The target was the N-terminal domain of the thiol:disulfide interchange protein DsbD from Acidobacteriota.

Target sequence: MMKTFLAAGVLAATAAGADWSAPVEVRHDDQRCVTYRARAAGGYLSVEAVHDEGWHTYAFDNRVRALEKLAGRQSTGIDRPTELKVSGVELDGPWHQSAPKDASKPELLWFTWVFSGRAVFMAKLKGSAAGPVRISIRGQACTESTCKEINATLEVPAPDAGSGAPPAEWSGLIPVR

Starting binder: QRREILRLLYRAEREYEEAKPALRRAARRRRDSDEESEEDEEYYDWLRYDLDRLERQMELLRRMLREQ

This is the structural model for those sequences.
């Protein structure tokens, strides 16, 4: 009896949830720029972006933020925002993103907000997935002197049936504008 | 200031040279597909827009250098 009741704790495999997807590396020549992976668990879809040293990507709302700072003036350029398109499941509300860092050059009318190091993006799921979840990632990764276009796809196993508390990182993310 | 403008121009020029073959590949994917994909069409249209944006950006940065 007692060993079988302890097996309820062993049956904590119910808390295993879906694992992260296989990582997808964005590379410029033989240099790795940023690595993405995604996970669907507990009613949330999560994307992790890990940037190699010197490389950064741009806020989902980079264009909106830049246009506000420009206030009608002509920019010398607006860096391409991160864009995520999801198939196989519906989202309930906007993406939420790690707080991006202001990397603007105001004297050049260049306003930009970046991710570097580890960044996390999350969205709530609306209902169950009908099949495999796929995420199309577009944008650009740049250093001070070069850029690489991002056009990647993540294959995420169907989410588990659970609906739970938000992942711990959710509260620290800000909604995309 | 001049060094920063040159750095940004160099970066835009490299982006432009990389976007051209990407556009050609996207055009081939559209042409070779039996079924129209909204994703392929949207990507192709985005690349055309991005090339136009880069041309305008390079033009503006070059003008700023001339006015130094």
């Amino acid at each position: 009896m007692m060993k079988t009741f302890l097996a309820a704790g062993v049956l904590a495999a119910t808390a295993a949830g879906a694992d992260w997807s296989a990582p997808v590396e964005v590379r410029h020549d033989d240099q790795r720029c940023v690595t993405y992976r995604a996970r669907a668990a507990g009613g949330y879809l999560s994307v992790e972006a890990v940037h190699d040293e010197g490389w950064h990507t741009y806020a989902f709302d980079n264009r909106v933020r830049a246009l506000e700072k420009l206030a009608g003036r002509q920019s010398t350029g607006i860096d391409r925002p991160t864009e995520l398109k999801v198939s196989g499941v519906e989202l309930d509300g906007p993406w939420h993103q790690s707080a991006p860092k202001d990397a603007s050059k105001p004297e050049l009318l260049w306003f930009t907000w970046v991710f570097s190091g580890r960044a996390v993006f999350m969205a709530k799921l609306k209902g169950s997935a009908a099949g495999p979840v796929r995420i199309s990632i577009r944008g650009q990764a740049c250093t001070e002197s070069t850029c690489k276009e991002i056009n990647a796809t993540l294959e995420v196993p169907a989410p588990d049936a659970g609906s739970g508390a938000p992942p711990a990182e959710w509260s620290g993310l800000i909604p995309v504008r | 200031q001049r060094r920063e403008i040159l750095r940004l121009l160099y970066r835009a020029e490299r982006e432009y040279e990389e976007a051209k073959p990407a556009l050609r590949r996207a055009a081939r994917r559209r042409r070779d597909s039996d079924e129209e994909s909204e994703e392929d069409e949207e990507y192709y249209d985005w690349l055309r827009y991005d090339l136009d944006r880069l041309e305008r950006q390079m033009e503006l940065l070059r003008r700023m250098l001339r006015e130094q």

The structures and binding outcomes described here were all computed, and none was measured.

The first mutant carried R14Y in helix 1 and R53Y in helix 2. Both arginines made only light contacts with the target, R14 with H28, S145 and T146, and R53 with I78. The way I see it, the pair was predicted to be a heavy loss for binding, so the starting design remained the best design so far. The model could not settle on a placement for this binder, which leaves no contacts to explain the drop.

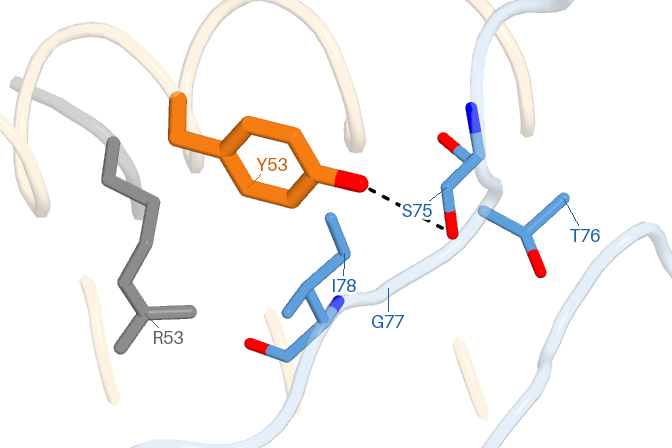
Close-up of R53Y, with the old side chain in gray, the new one in orange and the target's S75, T76, G77 and I78 in blue. Each close-up shows one of several predicted models, with close polar atoms joined by dashes; the text counts only contacts that most of the models share.

The next mutant combined L8V, R14N and E18D, all in helix 1. L8 packed against the target's W110, R14 had its light contacts with H28, S145 and T146, and E18 hydrogen-bonded to H28. In this model, the three edits appeared to leave the binder worse at binding the target, and none was kept. V8 still packed on W110, and the binder's R11 joined it there, but Q57 let go of that tryptophan. N14 kept only a light touch on S145. D18 lost the hydrogen bond and merely grazed H28 and C147, probably because aspartate is shorter than glutamate.

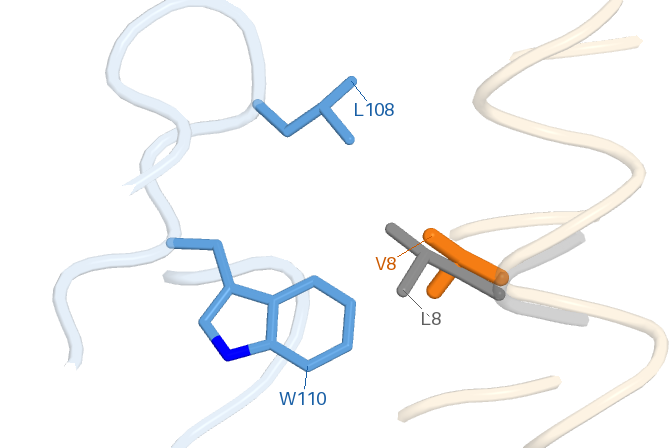
Close-up of L8V, with the target's L108 and W110 drawn.

L8I and R53F came together next. L8 was the residue resting on the target's W110, and R53 had its slight contact with I78. Under these edits, the interface with the target was predicted to become weaker, and the best design so far stood. I8 held on to W110, F53 packed on G77 and I78, and the binder's Y49 gained a hydrogen bond to the target's R63. Against that, E15 lost its hydrogen bond to Q140, E18 lost its bond to H28, and Q57 came off W110. The added greasy contact probably did not pay for the polar ones that went.

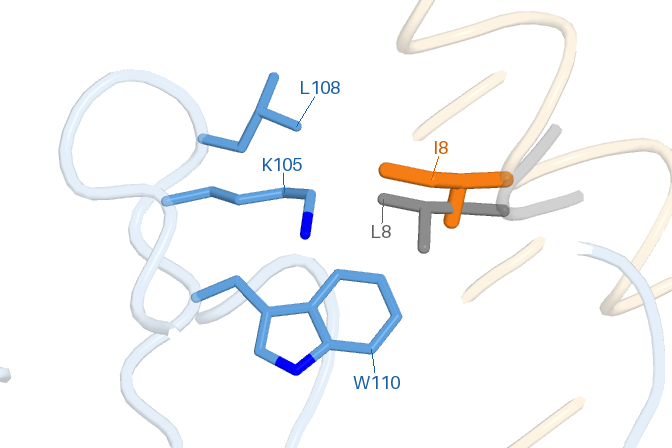
Close-up of L8I, with the target's K105, L108 and W110 drawn.

Another helix 1 mutant took E4R, R14H and E18M. E4 packed against the target's K105, R14 lightly touched H28, S145 and T146, and E18 hydrogen-bonded to H28. Were the binder to take on all three, the predicted result would be a large loss of binding, so they were dropped. No trustworthy position for the binder emerged. One likely contributor is charge: R4 would put a positive side chain where a negative one had faced a lysine.

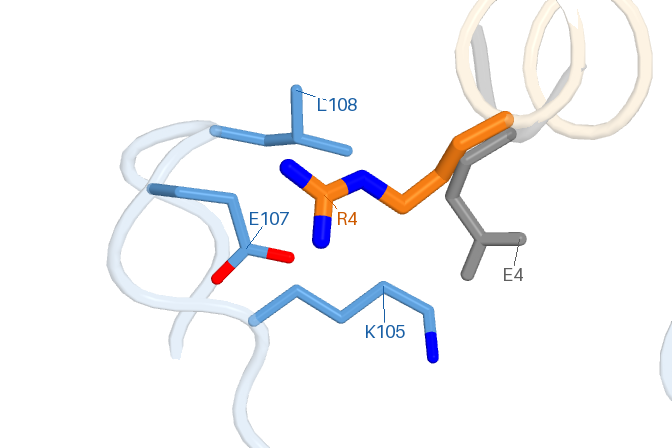
Close-up of E4R, the variant laid onto the earlier design's pose, with the target's K105, E107 and L108 drawn.

Helix 2 was edited next, with Y43K and L60Y. Y43 packed on the target's R138, E149 and N151 and hydrogen-bonded to E149, while L60 packed on Q74 and T76. The way I see it, this pair was a large predicted loss for binding, and the best design so far was unchanged. The modelled pose was again too uncertain to read. Swapping an aromatic ring for a positive charge beside R138 probably hurt, though L60Y may have done its share.

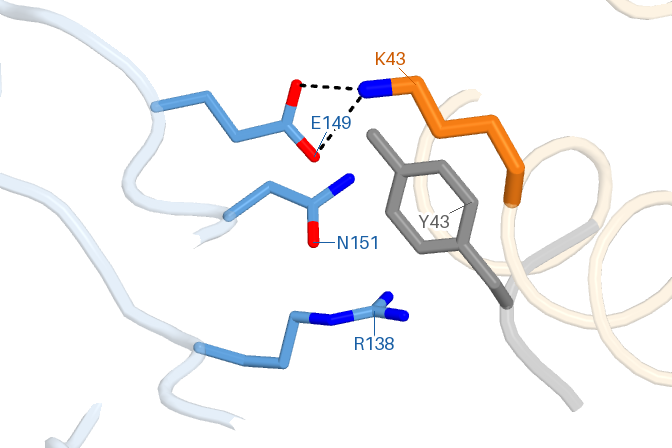
Close-up of Y43K, with the target's R138, E149 and N151 drawn.

A mutant with E4V, L8F, R53F and L60Y followed. In the best design so far, E4 lay against the target's K105, L8 against W110 and L60 against Q74 and T76, with R53 just reaching I78. In this model, the four edits appeared to leave the binder far worse at binding the target, and they were discarded. The binder's placement could not be pinned down. V4 has no charge to offer K105, which may be part of the reason, but the four edits cannot be separated.

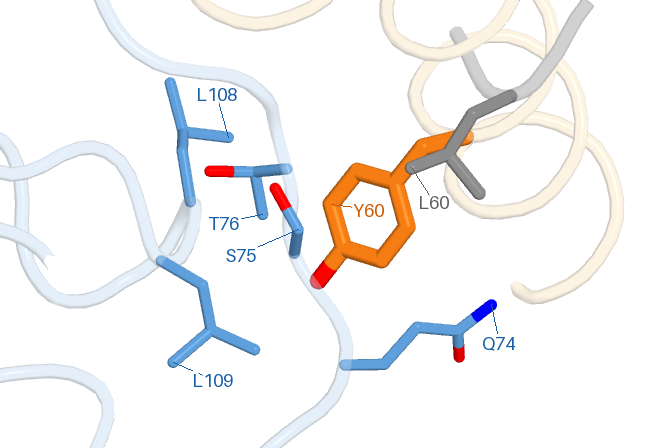
Close-up of L60Y, with the target's Q74, S75, T76, L108 and L109 drawn.

Then came E4D and Y10N in helix 1 with E39K and E42P in helix 2. E4 packed on the target's K105, Y10 lightly touched S145, E39 hydrogen-bonded to R138 through its own backbone, and E42 formed a salt bridge with K85. Under this set, the interface with the target was predicted to become much weaker, and nothing was carried forward. The model gave no reliable pose. Proline is a poor fit inside a helix, so E42P may well have disturbed helix 2 itself.

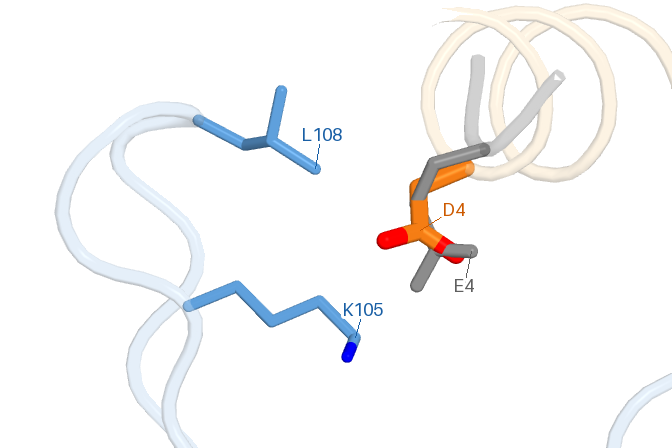
Close-up of E4D, with the target's K105 and L108 drawn.

R7Q, R11S and R53Y were tried together. R7 packed on the target's E144. R11 was busier, with a salt bridge to D79 and packing on C142, S145, T146 and C147. R53 only skimmed I78. Were the binder to take on these edits, the predicted result would be a severe loss of binding, so the best design so far kept all three arginines. The binder could not be placed with confidence. Serine is short and uncharged, so S11 could not have replaced the salt bridge to D79, a likely part of the cost.

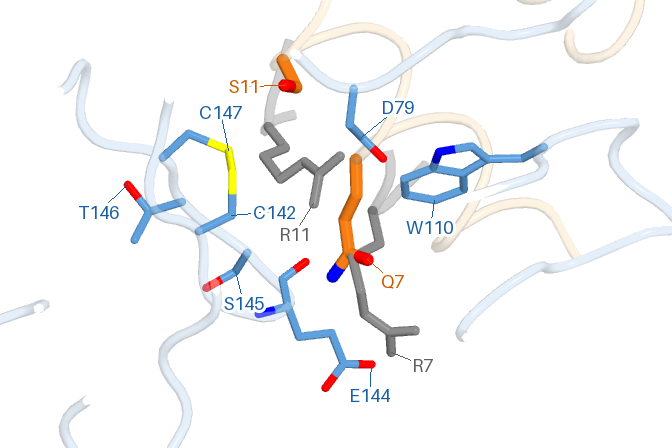
Close-up of R11S and R7Q, with the target's D79, W110, C142, E144, S145, T146 and C147 drawn.

The next mutant held L8A, Y10W, A22M and E42L. L8 packed on the target's W110, Y10 touched S145 lightly, A22 had no lasting contact, and E42 paired with K85 in a salt bridge. The way I see it, the set was predicted to be a heavy loss for binding, and the design stayed as it was. Once more the model offered no dependable arrangement. Alanine is much smaller than leucine and probably left W110 poorly covered, though the other three edits could also have contributed.

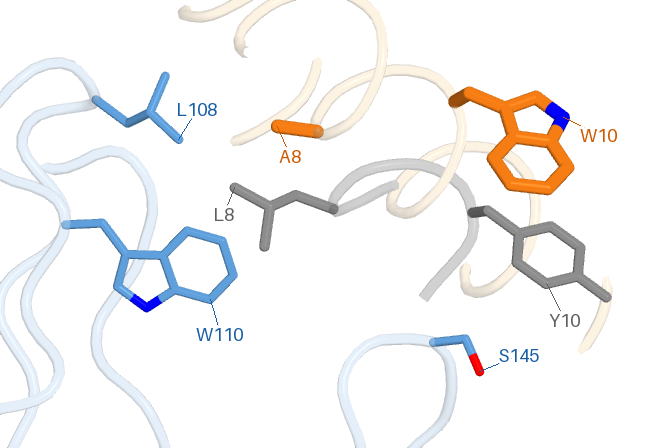
Close-up of L8A and Y10W, with the target's L108, W110 and S145 drawn.

Q1H, R7Y, R11T and E42Y made up the following mutant. Q1 packed on the target's L108 and R7 on E144. R11 held D79 in a salt bridge and packed on C142, S145, T146 and C147, while E42 held K85 in another. In this model, the edits appeared to leave the binder worse at binding the target, and they were not kept. The whole binder shifted, and H1, Y7 and T11 had no lasting contacts. Y42 did well locally, packing on R138, E149, I150 and N151 and hydrogen-bonding to the backbone of I150, and M64 reached L108. But E15 lost Q140 and C147, and E18 lost its hydrogen bond to H28. The missing charges at 7, 11 and 42 probably cost more than one new aromatic contact returned.

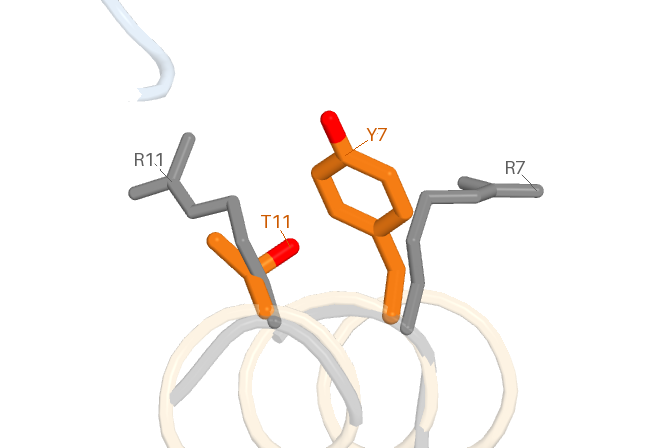
Close-up of R11T and R7Y, the old binder laid onto the new pose, with no target residue close enough to be drawn.

Helix 2 then took Q57M and L61F. Q57 hydrogen-bonded to the backbone of the target's T76 and packed on W110, and L61 packed on T76. Under this pair, the interface with the target was predicted to become weaker, so neither edit was retained. M57 packed on T76 and W110, and F61 moved onto W110. The binder's Y49 gained a hydrogen bond to R63, while R53 packed on I78 and took over the salt bridge to D79 that R11 gave up. L60 came off Q74, and M64 came off T76. Gains and losses looked fairly even, so the contacts do not clearly explain the result.

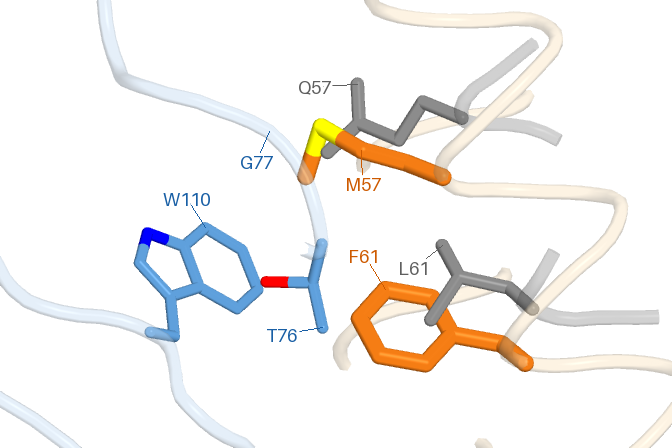
Close-up of Q57M and L61F, with the target's T76, G77 and W110 drawn.

Q1M and W46F were paired next. Q1, in the loop before helix 1, packed on the target's L108, and W46 in helix 2 packed on R80 and E149. Were the binder to take on both, the predicted result would be an improvement in binding, and both were carried forward. Yet M1 packed on E107 instead, F46 had no lasting contact, and L61 came off T76. The contacts do not account for this gain.

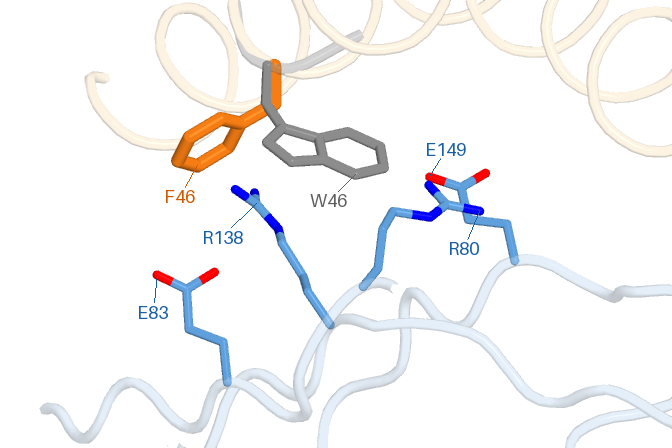
Close-up of W46F, with the target's R80, E83, R138 and E149 drawn.

On that background came R14K, S37A, R56H and L60S. R14 now hydrogen-bonded to the target's T146, L60 packed on T76, and S37 and R56 had no lasting contacts. The way I see it, the set was a predicted gain for binding, and all four became part of the best design so far. K14 kept its bond to T146, S60 still packed on T76, and L61 returned there. H56 packed on Q74 and hydrogen-bonded to the backbone of S75. R11 traded its salt bridge with D79 for packing on C142 and a hydrogen bond to the backbone of T143, and Q57 lost its bond to T76. The new polar contacts of H56 probably helped, but no edit was isolated.

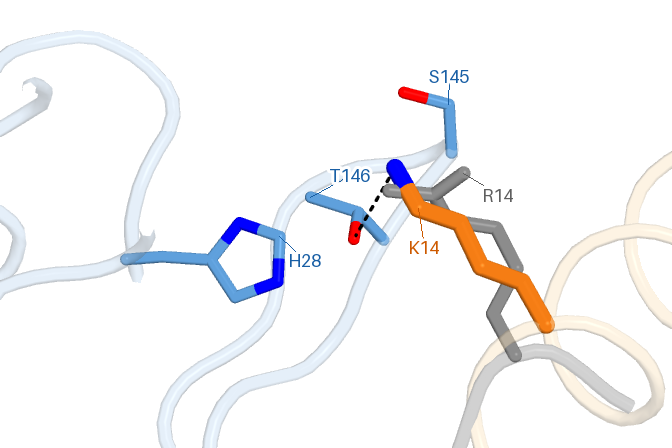
Close-up of R14K, with the target's H28, S145 and T146 drawn.

Y43W and Y49D were then made in helix 2. Y43 packed on and hydrogen-bonded to the target's E149, and Y49 slightly touched R63. In this model, the two edits appeared to leave the binder better at binding the target, and both were kept. W43 packed on R138, E149 and N151, and D49 sat lightly near R80. F46 gained packing on R138 and G139 and a hydrogen bond from its backbone to R80. Tryptophan's larger aromatic surface likely contributed.

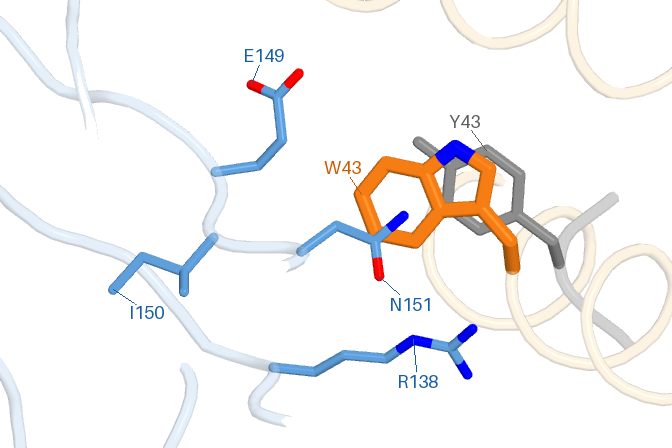
Close-up of Y43W, with the target's R138, E149, I150 and N151 drawn.

The next mutant combined E15Q, F46W and D50L. E15 hydrogen-bonded to the target's Q140 and packed on C147. F46 packed on R80, R138 and G139, with its backbone bonded to R80, and D50 packed on R80 and formed a salt bridge with it. Under these edits, the interface with the target was predicted to become stronger, and all three were carried forward. Q15 kept both contacts. W46 added packing on E149 and a hydrogen bond to E83, which phenylalanine's side chain could not make, a probable advantage. L50 still packed on R80, and D49 took over the salt bridge there. Y10 packed on S145 and R11 recovered D79, while L8 lost K105, R11 lost the backbone of T143, and R53 lost R80.

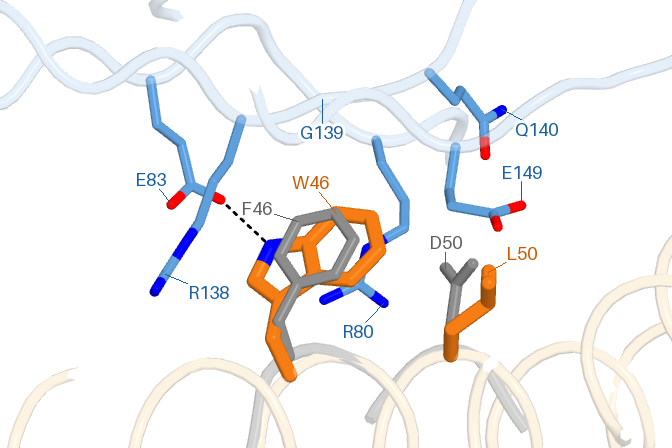
Close-up of F46W and D50L, with the target's R80, E83, R138, G139, Q140 and E149 drawn.

L8K, E42A and D49L were tested on this version. L8 packed on the target's W110, E42 formed a salt bridge with K85, and D49 formed one with R80. Were the binder to take on these edits, the predicted result would be a loss of binding, and the best design so far was left alone. K8 packed on T76 and W110 and hydrogen-bonded to T76, both side chain and backbone. A42 barely reached R138, and L49 packed on R80. R11 gained W110 and the backbone of T143, but E4 ended up near the like-charged E107, R7 lost E144, and Y10 lost S145. Removing two negative charges that had faced K85 and R80 probably outweighed the gains.

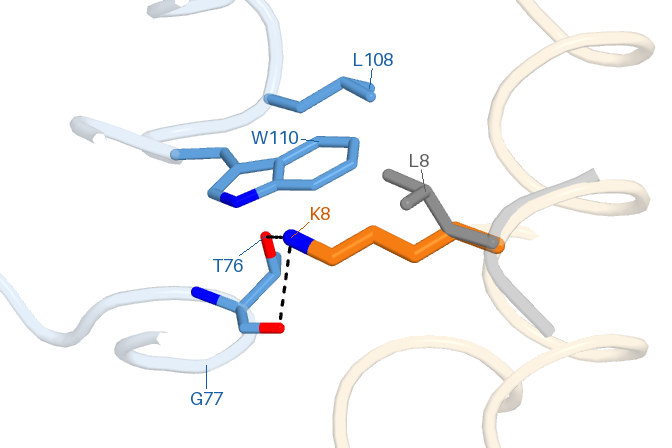
Close-up of L8K, with the target's T76, G77, L108 and W110 drawn.

A further mutant carried R7M, R11Y and W43Q. R7 packed on the target's E144 with a salt bridge and a hydrogen bond to its backbone, despite the like charge of K105 nearby. R11 bridged to D79 and packed on C142, S145, T146 and C147, and W43 packed on R138, E149 and N151. The way I see it, this was a large predicted loss for binding, and the edits were dropped. The binder shifted: M7 had no lasting contact, Y11 packed on E144 and S145, and Q43 only grazed E149. L8 reached K105, and Q15 moved from C147 to S145 and T146, but Y10 lost S145 and K14 lost T146. Losing two positive charges near D79 and E144 was a likely cause, alongside the missing aromatic ring at 43.

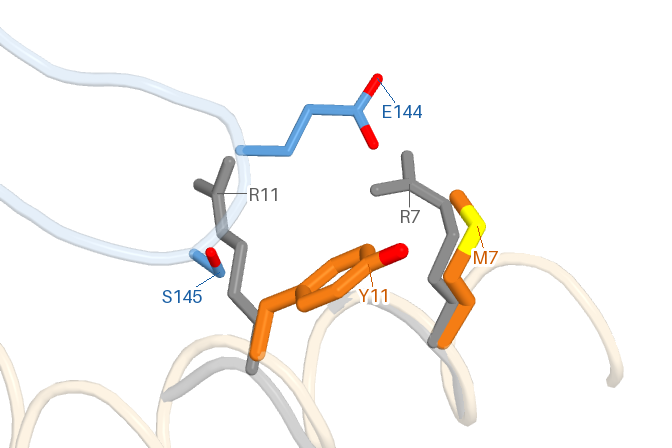
Close-up of R11Y and R7M, the old binder laid onto the new pose, with the target's E144 and S145 drawn.

A22I, D49R and L61F formed another mutant. A22 lightly touched the target's E149, D49 held R80 in a salt bridge, and L61 packed on T76. In this model, the three edits appeared to leave the binder far worse at binding the target, so the previous residues stayed. I22 changed little, and F61 packed on both T76 and W110. R49, however, faced R80 with a like charge, a probable source of trouble. W46 gained a backbone hydrogen bond to R80, R53 packed on R80, and R11 swapped D79 for the backbone of T143. Y10 lost S145, and E18 no longer packed on H28.

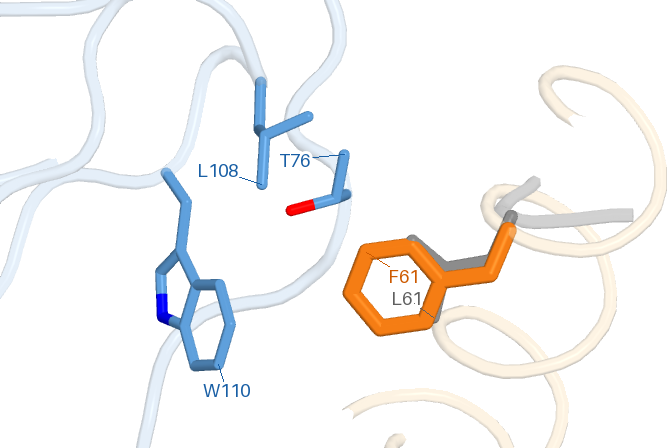
Close-up of L61F, with the target's T76, L108 and W110 drawn.

The overall best was therefore the design completed by E15Q, F46W and D50L, predicted to bind far better than the starting binder. It differs from the start by Q1M, R14K, E15Q, S37A, Y43W, Y49D, D50L, R56H and L60S. Position 46 went to phenylalanine and came back to tryptophan.

Best design: MRREILRLLYRAEKQYEEAKPALRRAARRRRDSDEEAEEDEEWYDWLRDLLDRLEHQMESLRRMLREQ

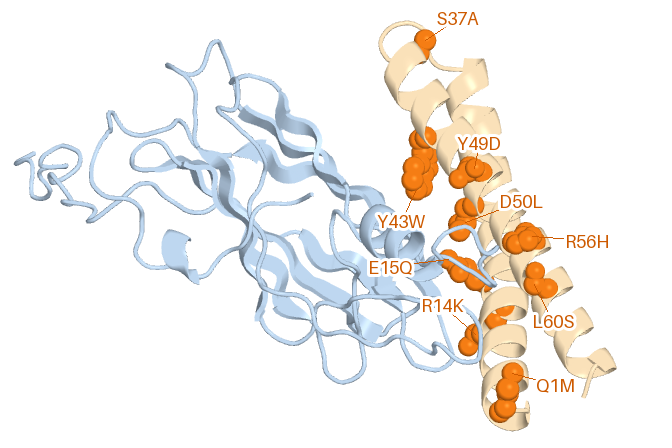
The whole final complex, with the target in pale blue, the binder in pale orange and the side chains that differ from the start as orange spheres.

What the predictions favor is a binder whose charges answer those of the target. In helix 1, that means positive side chains at 7 and 11, facing E144 and D79, and a negative one at 4, beside K105. In helix 2, it means negative side chains at 42 and 49, facing K85 and R80. Every mutant that replaced R7, R11, E4 or E42 lost ground, as did both that replaced D49, though always in company with other edits.

The predictions also favor a broad aromatic at 43, over R138, E149 and N151; lysine and glutamine there both came with large losses. Tryptophan at 46 suits the patch around R80, E83 and E149, although phenylalanine was tolerated on the way. Leucine at 8 is the safest choice against W110, since valine, isoleucine, phenylalanine, alanine and lysine all appeared in losing mutants. Glutamate at 18 serves H28, lysine at 14 serves T146, and a histidine at 56 and a small serine at 60 fit beside Q74, S75 and T76.

The things to avoid are like charges against R80 or K105, proline within helix 2, and tyrosine at 60. Aromatics at 53 and phenylalanine at 61 also look unpromising, with the caution that neither was tested alone.